Side-chain changes in a minibinder against a Tn5 transposase dimerisation domain-containing protein

The starting design is an 89-residue minibinder that rests two helices against its target, a transposase Tn5 dimerisation domain-containing protein from Burkholderiaceae (possibly a single domain of it).

Target sequence: MRLGRTSPDLDAHLVFDSDEIRSAYLLTKVRRPAQPKLNEVLGLIASLGGFLGRKSDGEPGAKTIWLGLREVHIAAKTLRLLRDDDKCV

Starting design: DSIFFSIEQLKPGSIRFRITYREDVSSAEALALADFIEDMFDRIVAKQKHEIERTGVFDFEELAAIFRLLGAVDVEVSSEERFVRFRLN

Backbone model:
């Protein structure tokens, strides 16, 4: 097992907003912890991209993260729209 | 088939950065990855904009750590010269 020594303690909010973090956990069906860590969220995003972005040869790569992030961005936008709609009602 | 990125702060304390990249083999996937890295970086800066403007400080070591979590290798960072450089496969 590789040791993730580079940044195991970085807060996910350094890169992602709350809706994006929530979306990553929702889309992967993992229970969101009280203080999501960046490495954990990136791991979820990579798994989404690996599942979605499998090429005909089946090899995941840097594109894996990119594909997962696009899914999270779409879901986060949806959450924001739903929240704004609820406030207007 | 590597893409090399260089991110430099234009002036001390500025929120303006120069992002450049070079690829071994040009491809649509390399361009998509470069676009993704630029978007990720812009989001990181946007989240820290007020703090950078308030303190004049940007944490290049933290930026390097974030890219390492994204899978970057051969990471080179200098707070003194205000850059981060890395390679993605």
């Amino acid at each position: 097992m590789r040791l993730g020594r580079t940044s195991p303690d970085l807060d996910a909010h350094l890169v992602f907003d709350s809706d994006e973090i929530r979306s990553a956990y929702l889309l992967t069906k993992v229970r969101r912890p009280a203080q999501p860590k960046l490495n954990e969220v990136l791991g979820l995003i990579a798994s989404l991209g690996g599942f979605l972005g499998r090429k005909s040869d089946g090899e995941p790569g840097a594109k894996t993260i990119w594909l997962g992030l696009r899914e999270v961005h779409i879901a986060a936008k949806t959450l924001r729209l739903l929240r704004d709609d609820d406030k207007c009602v | 088939d590597s893409i090399f990125f260089s991110i430099e702060q234009l002036k001390p304390g500025s929120i303006r950065f120069r992002i450049t990249y070079r690829e071994d083999v040009s491809s649509a996937e390399a361009l998509a990855l470069a676009d993704f890295i630029e978007d990720m970086f812009d989001r990181i800066v946007a989240k820290q904009k007020h703090e950078i403007e308030r303190t004049g400080v940007f944490d290049f070591e933290e930026l390097a750590a974030i890219f390492r979590l994204l899978g970057a290798v051969d990471v080179e960072v200098s707070s003194e010269e205000r850059f981060v450089r890395f390679r993605l496969n």

All structures and changes in binding described here are computed, not measured.

Along the binder's first helix, E29 and R43 form salt bridges with target K63 and E20, respectively. Between them, binder A32, L33, F36 and M40 cover a hydrophobic surface made of target A62, I65, W66, L69 and V15, while binder K47 lies against target H13, V15 and F16. From the second helix, E62, I66, L69 and L70 meet target S7, L14, V15, L38 and L42. Each variant is compared with the reference, the best design so far, which is initially the starting design.

E62->Y replaces a second-helix glutamate that rests against target L14. The predicted outcome is a loss of affinity. The variant cannot be placed reliably on the target, perhaps because the bulky ring fits poorly beside L14.

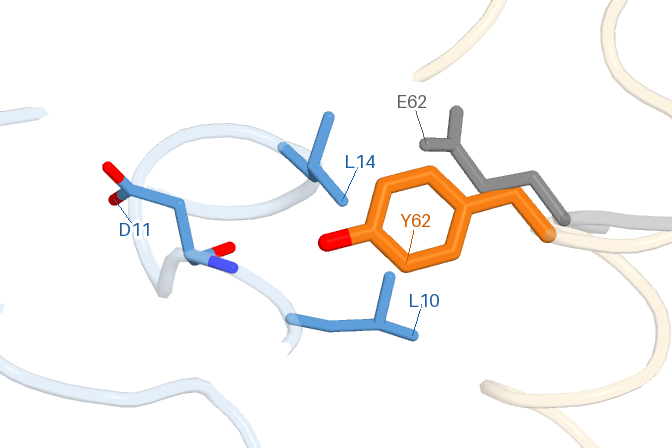
E62->Y overlaid on the reference pose near target L10, D11 and L14, with the old side chain gray, the new one orange and target residues blue. Here and below, any dashes link polar atoms that lie close in one sampled model; the discussion ignores those that don't recur across predictions.

R43->L changes the first-helix arginine that pairs with target E20. Placed in the reference, it seems unfavorable to predicted binding. No dependable bound arrangement emerges, plausibly because leucine offers the glutamate neither charge nor hydrogen bonds.

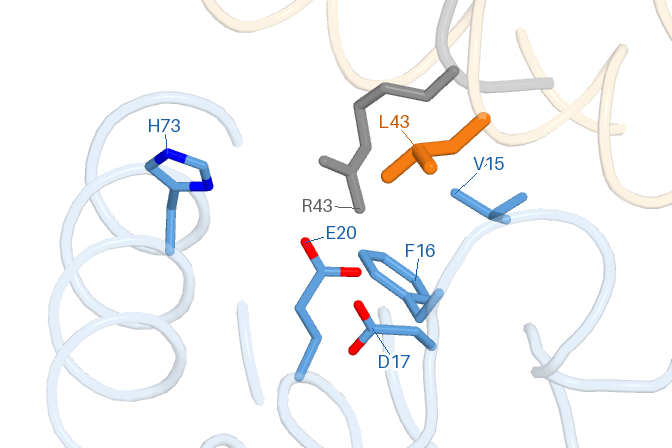
R43->L with target V15, F16, D17 and E20.

E29->D shortens the first-helix acid that bridges to target K63. The computed verdict is an equivalent binder, and the change is not kept. The binder shifts and D29 pairs with target R70 instead, so one salt bridge may stand in for another.

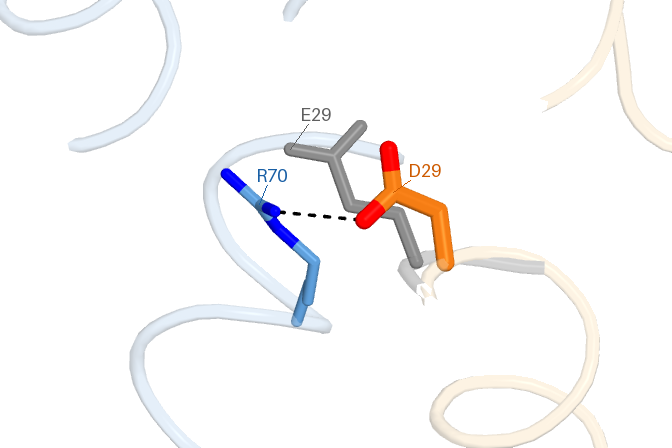
E29->D with target R70.

R43->V puts a small, branched side chain in place of the partner of target E20. A loss of affinity is predicted. The binder's position becomes uncertain, probably reflecting the missing salt bridge, and valine is also a poor helix former.

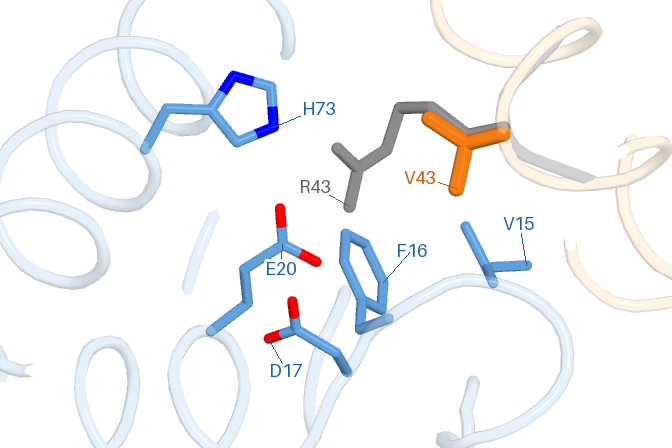
R43->V with target V15, F16, D17 and E20.

I44->V trims a first-helix residue that only grazes target L14 and V15. It appears inconsequential for predicted binding, and the reference stands. The binder shifts, with V44 still brushing target L14, which suggests that the lost methyl group contributes little.

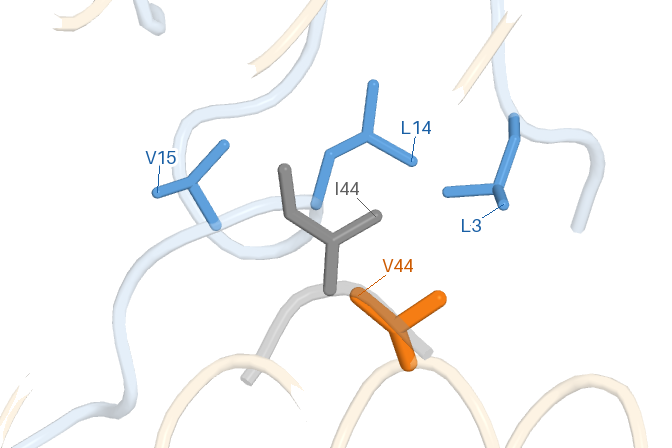
I44->V with target L3, L14 and V15.

A65->P alters a second-helix residue in faint contact with target S7 and L10. The variant is modelled as an equivalent binder and is not retained. In a shifted pose, P65 has no lasting target contact. Proline usually strains a helix, and the contacts do not explain its tolerance here.

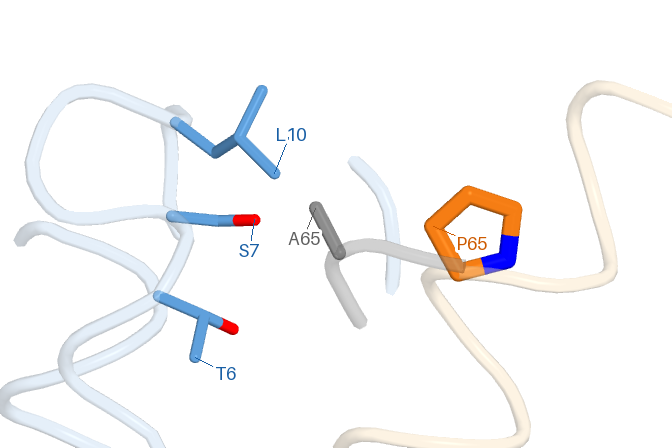
A65->P with target T6, S7 and L10.

I66->Q introduces an amide where the second helix sits against target V15 and L38. The expected result is lower affinity. No reliable complex is obtained, likely because a polar group is costly to bury against these aliphatic side chains.

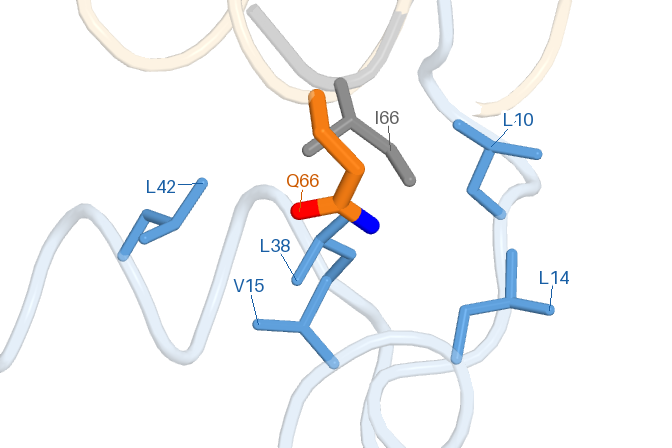
I66->Q with target L14, V15, L38 and L42.

R43->M exchanges the arginine facing target E20 for a long, flexible, neutral residue. It seems to work against binding in the prediction. The variant finds no well-defined pose, suggesting that length cannot substitute for arginine's charged tip.

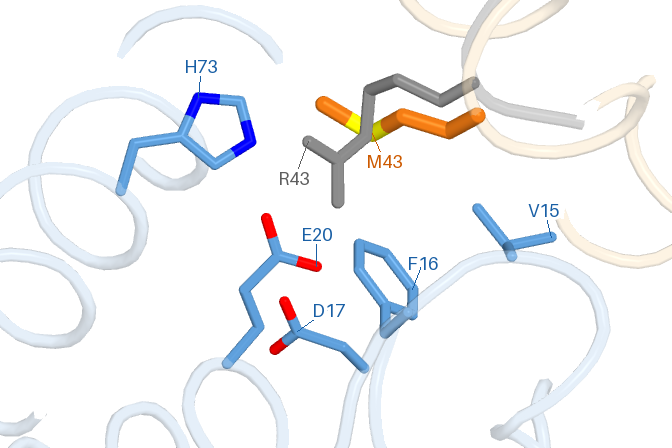
R43->M with target V15, F16, D17 and E20.

K47->V replaces the first-helix lysine that lies along target H13, V15 and F16 and hydrogen-bonds to the F16 backbone. The computed verdict is an impaired binder. Its placement is unresolved; valine presumably lacks both the reach and the amine suited to this stretch.

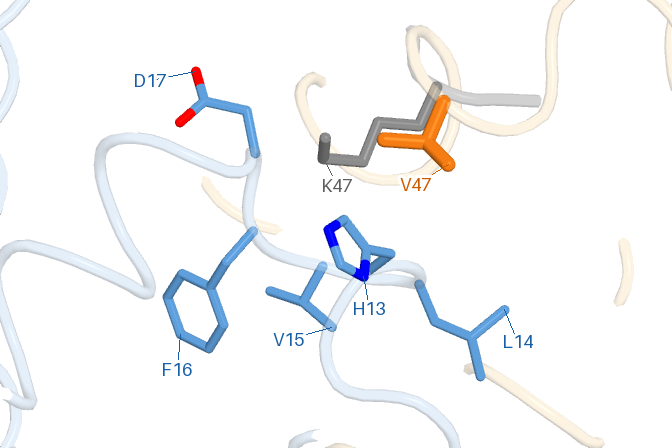
K47->V with target H13, V15, F16 and D17.

L69->F enlarges a second-helix leucine nestled against target S7, L38 and L42. Affinity is predicted to fall. There is no trustworthy pose, and the rigid ring may crowd a site that accommodates leucine.

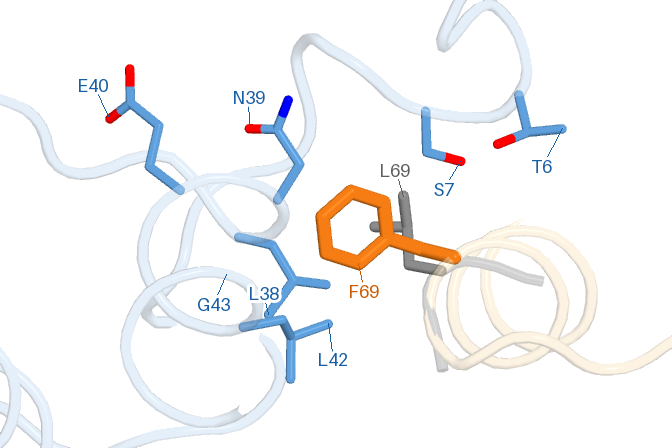
Binder L69->F with target S7, L38, N39 and L42.

F36->I removes the first-helix ring that contacts target I65, W66 and L69. In the reference, it seems to make no difference to predicted binding, and F36 stays. I36 touches target L69, R70 and H73, so new packing may offset what is lost.

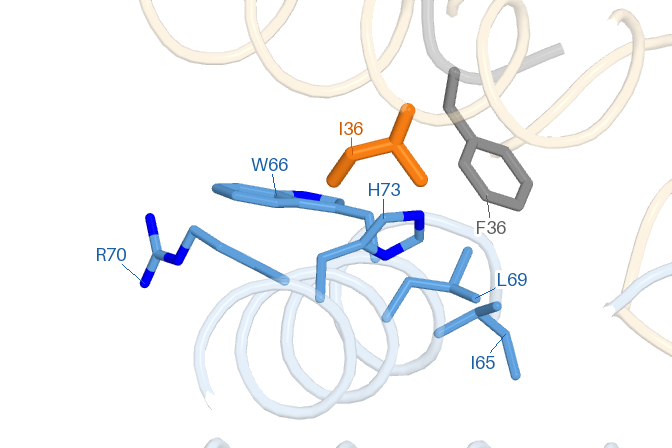
F36->I with target I65, W66, L69, R70 and H73.

R43->A reduces the arginine paired with target E20 to a methyl side chain. The variant is expected to be a weaker binder. It has no settled position, and because alanine is too small to crowd the site, losing arginine's interactions is the likelier cause.

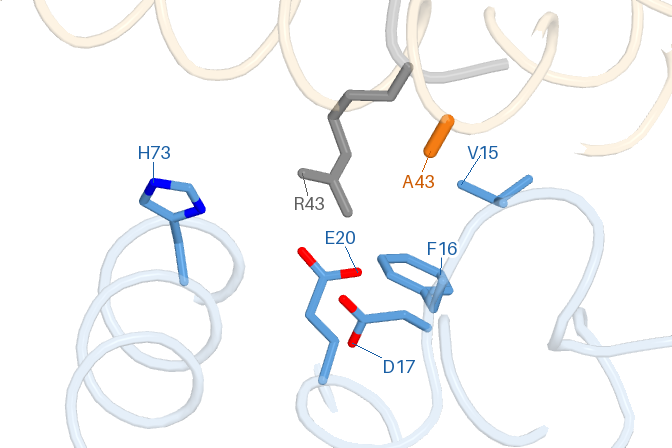
R43->A with target V15, F16, D17 and E20.

V73->R places a long, basic side chain at a binder loop position with no persistent target contact. The predicted outcome is a large gain of affinity, and this variant becomes the reference. R73 only brushes target E59. Elsewhere, binder K47 trades its backbone hydrogen bond for a salt bridge with target D17, and binder M40 eases away from target V15. Attraction to E59 and the new salt bridge may both help, although R73's faint contact alone hardly explains so large an effect.

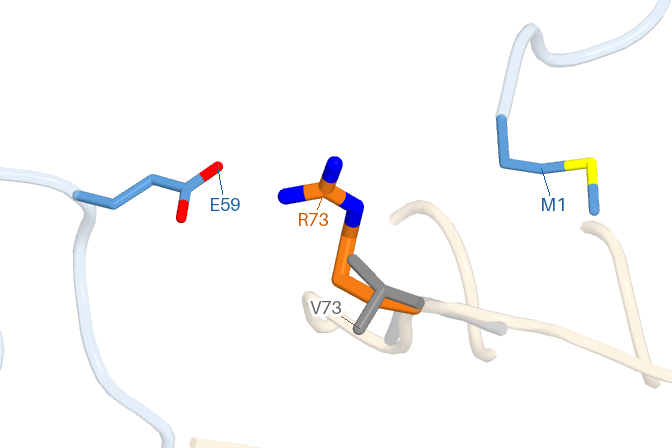
V73->R with target M1 and E59.

M40->Y, made with R73 in place, changes a first-helix residue that now lightly touches target V15 and L69. It appears strongly unfavorable to predicted binding. No convincing complex forms, possibly because the gap admits a flexible methionine but not a broad ring with a hydroxyl.

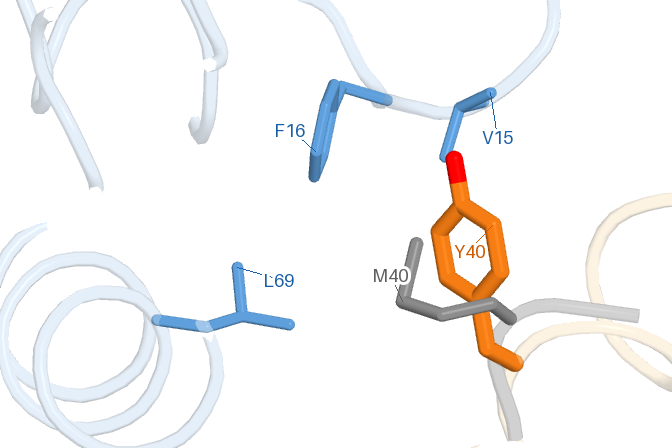
M40->Y with target V15, F16 and L69.

D39->K reverses the charge of a first-helix residue that has no stable target contact. The modelled verdict is an impaired binder. K39 likewise finds no partner, and binder I44 gains contact with target V15, so the contacts leave the loss unexplained.

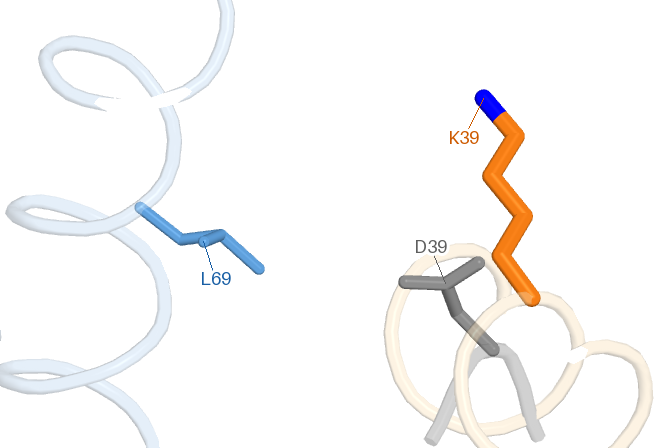
D39->K with target L69.

R43->H substitutes an imidazole for the group that still pairs with target E20. A large loss of affinity is predicted. The pose is again indeterminate; histidine, shorter and mostly uncharged at neutral pH, probably cannot maintain the salt bridge.

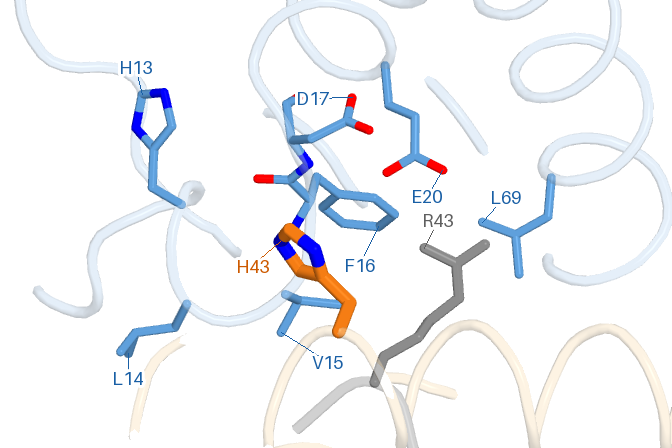
R43->H with target V15, F16, D17 and E20.

F36->M puts a flexible chain in place of the ring lying against target I65 and W66. In the current reference, it seems highly detrimental to computed binding. No reliable pose remains. Methionine may pack less firmly than the more rigid phenylalanine or isoleucine, although isoleucine was tested only without R73.

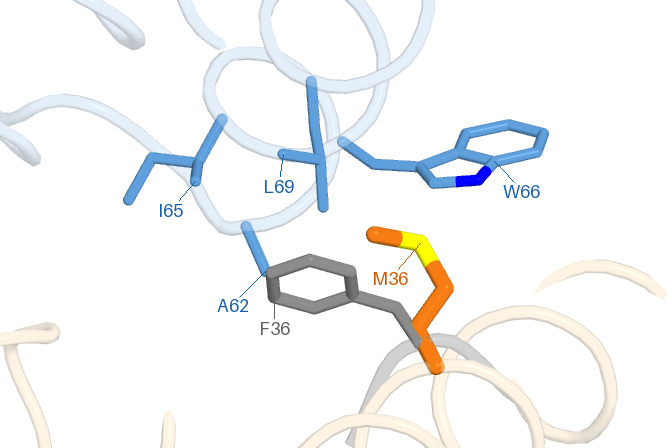
F36->M with target A62, I65, W66 and L69.

A46->S adds a hydroxyl to a first-helix residue with no sustained target contact. The computed verdict is an improved binder, and the change is kept. S46 also makes no consistent contact, so the interface offers no explanation for the gain.

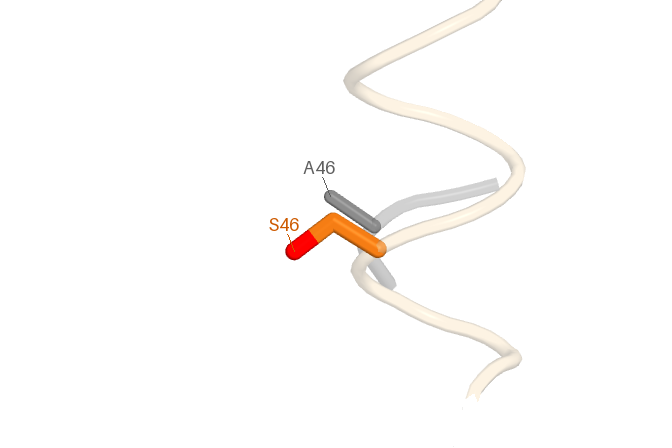
A46->S, with no target residue close enough to be drawn.

The best design overall carries V73->R and A46->S. It has a confidently modelled interface and is predicted to bind far better than the starting design.

Final design: DSIFFSIEQLKPGSIRFRITYREDVSSAEALALADFIEDMFDRIVSKQKHEIERTGVFDFEELAAIFRLLGARDVEVSSEERFVRFRLN

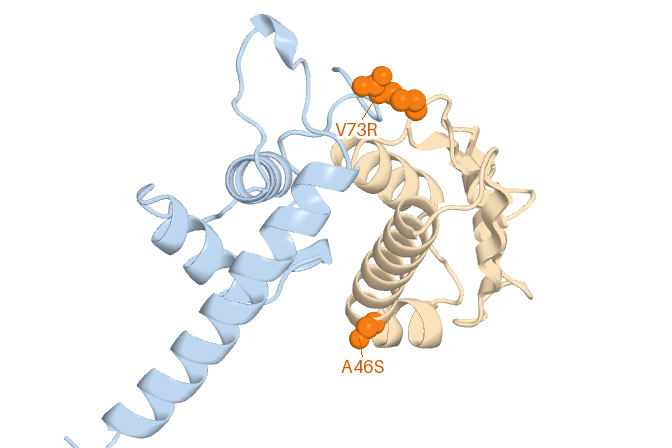
The final complex, with the target pale blue, the binder pale orange and the side chains that differ from the start as orange spheres.

Against this target, the predictions favor a hydrophobic face bordered by long, basic side chains. Binder position 43 calls for arginine, which pairs with target E20 and, in the final design, hydrogen-bonds to the target V15 backbone. Lysine suits position 47, running along target H13 to F16 and reaching D17. Arginine at 73, near target E59, and serine at 46 are also favored, though for less certain reasons. Either acid serves at position 29 in the starting design.

In the hydrophobic face, the predictions favor binder F36 against target I65 and W66, with isoleucine a possible alternative, and aliphatic binder I66 and L69 around target L38. Binder A32, L33 and L70 add packing but are untested. The changes to avoid are neutral replacements at 43, a short nonpolar residue at 47, a polar one at 66, methionine at 36, lysine at 39, and bulky aromatic rings at 40, 62 or 69.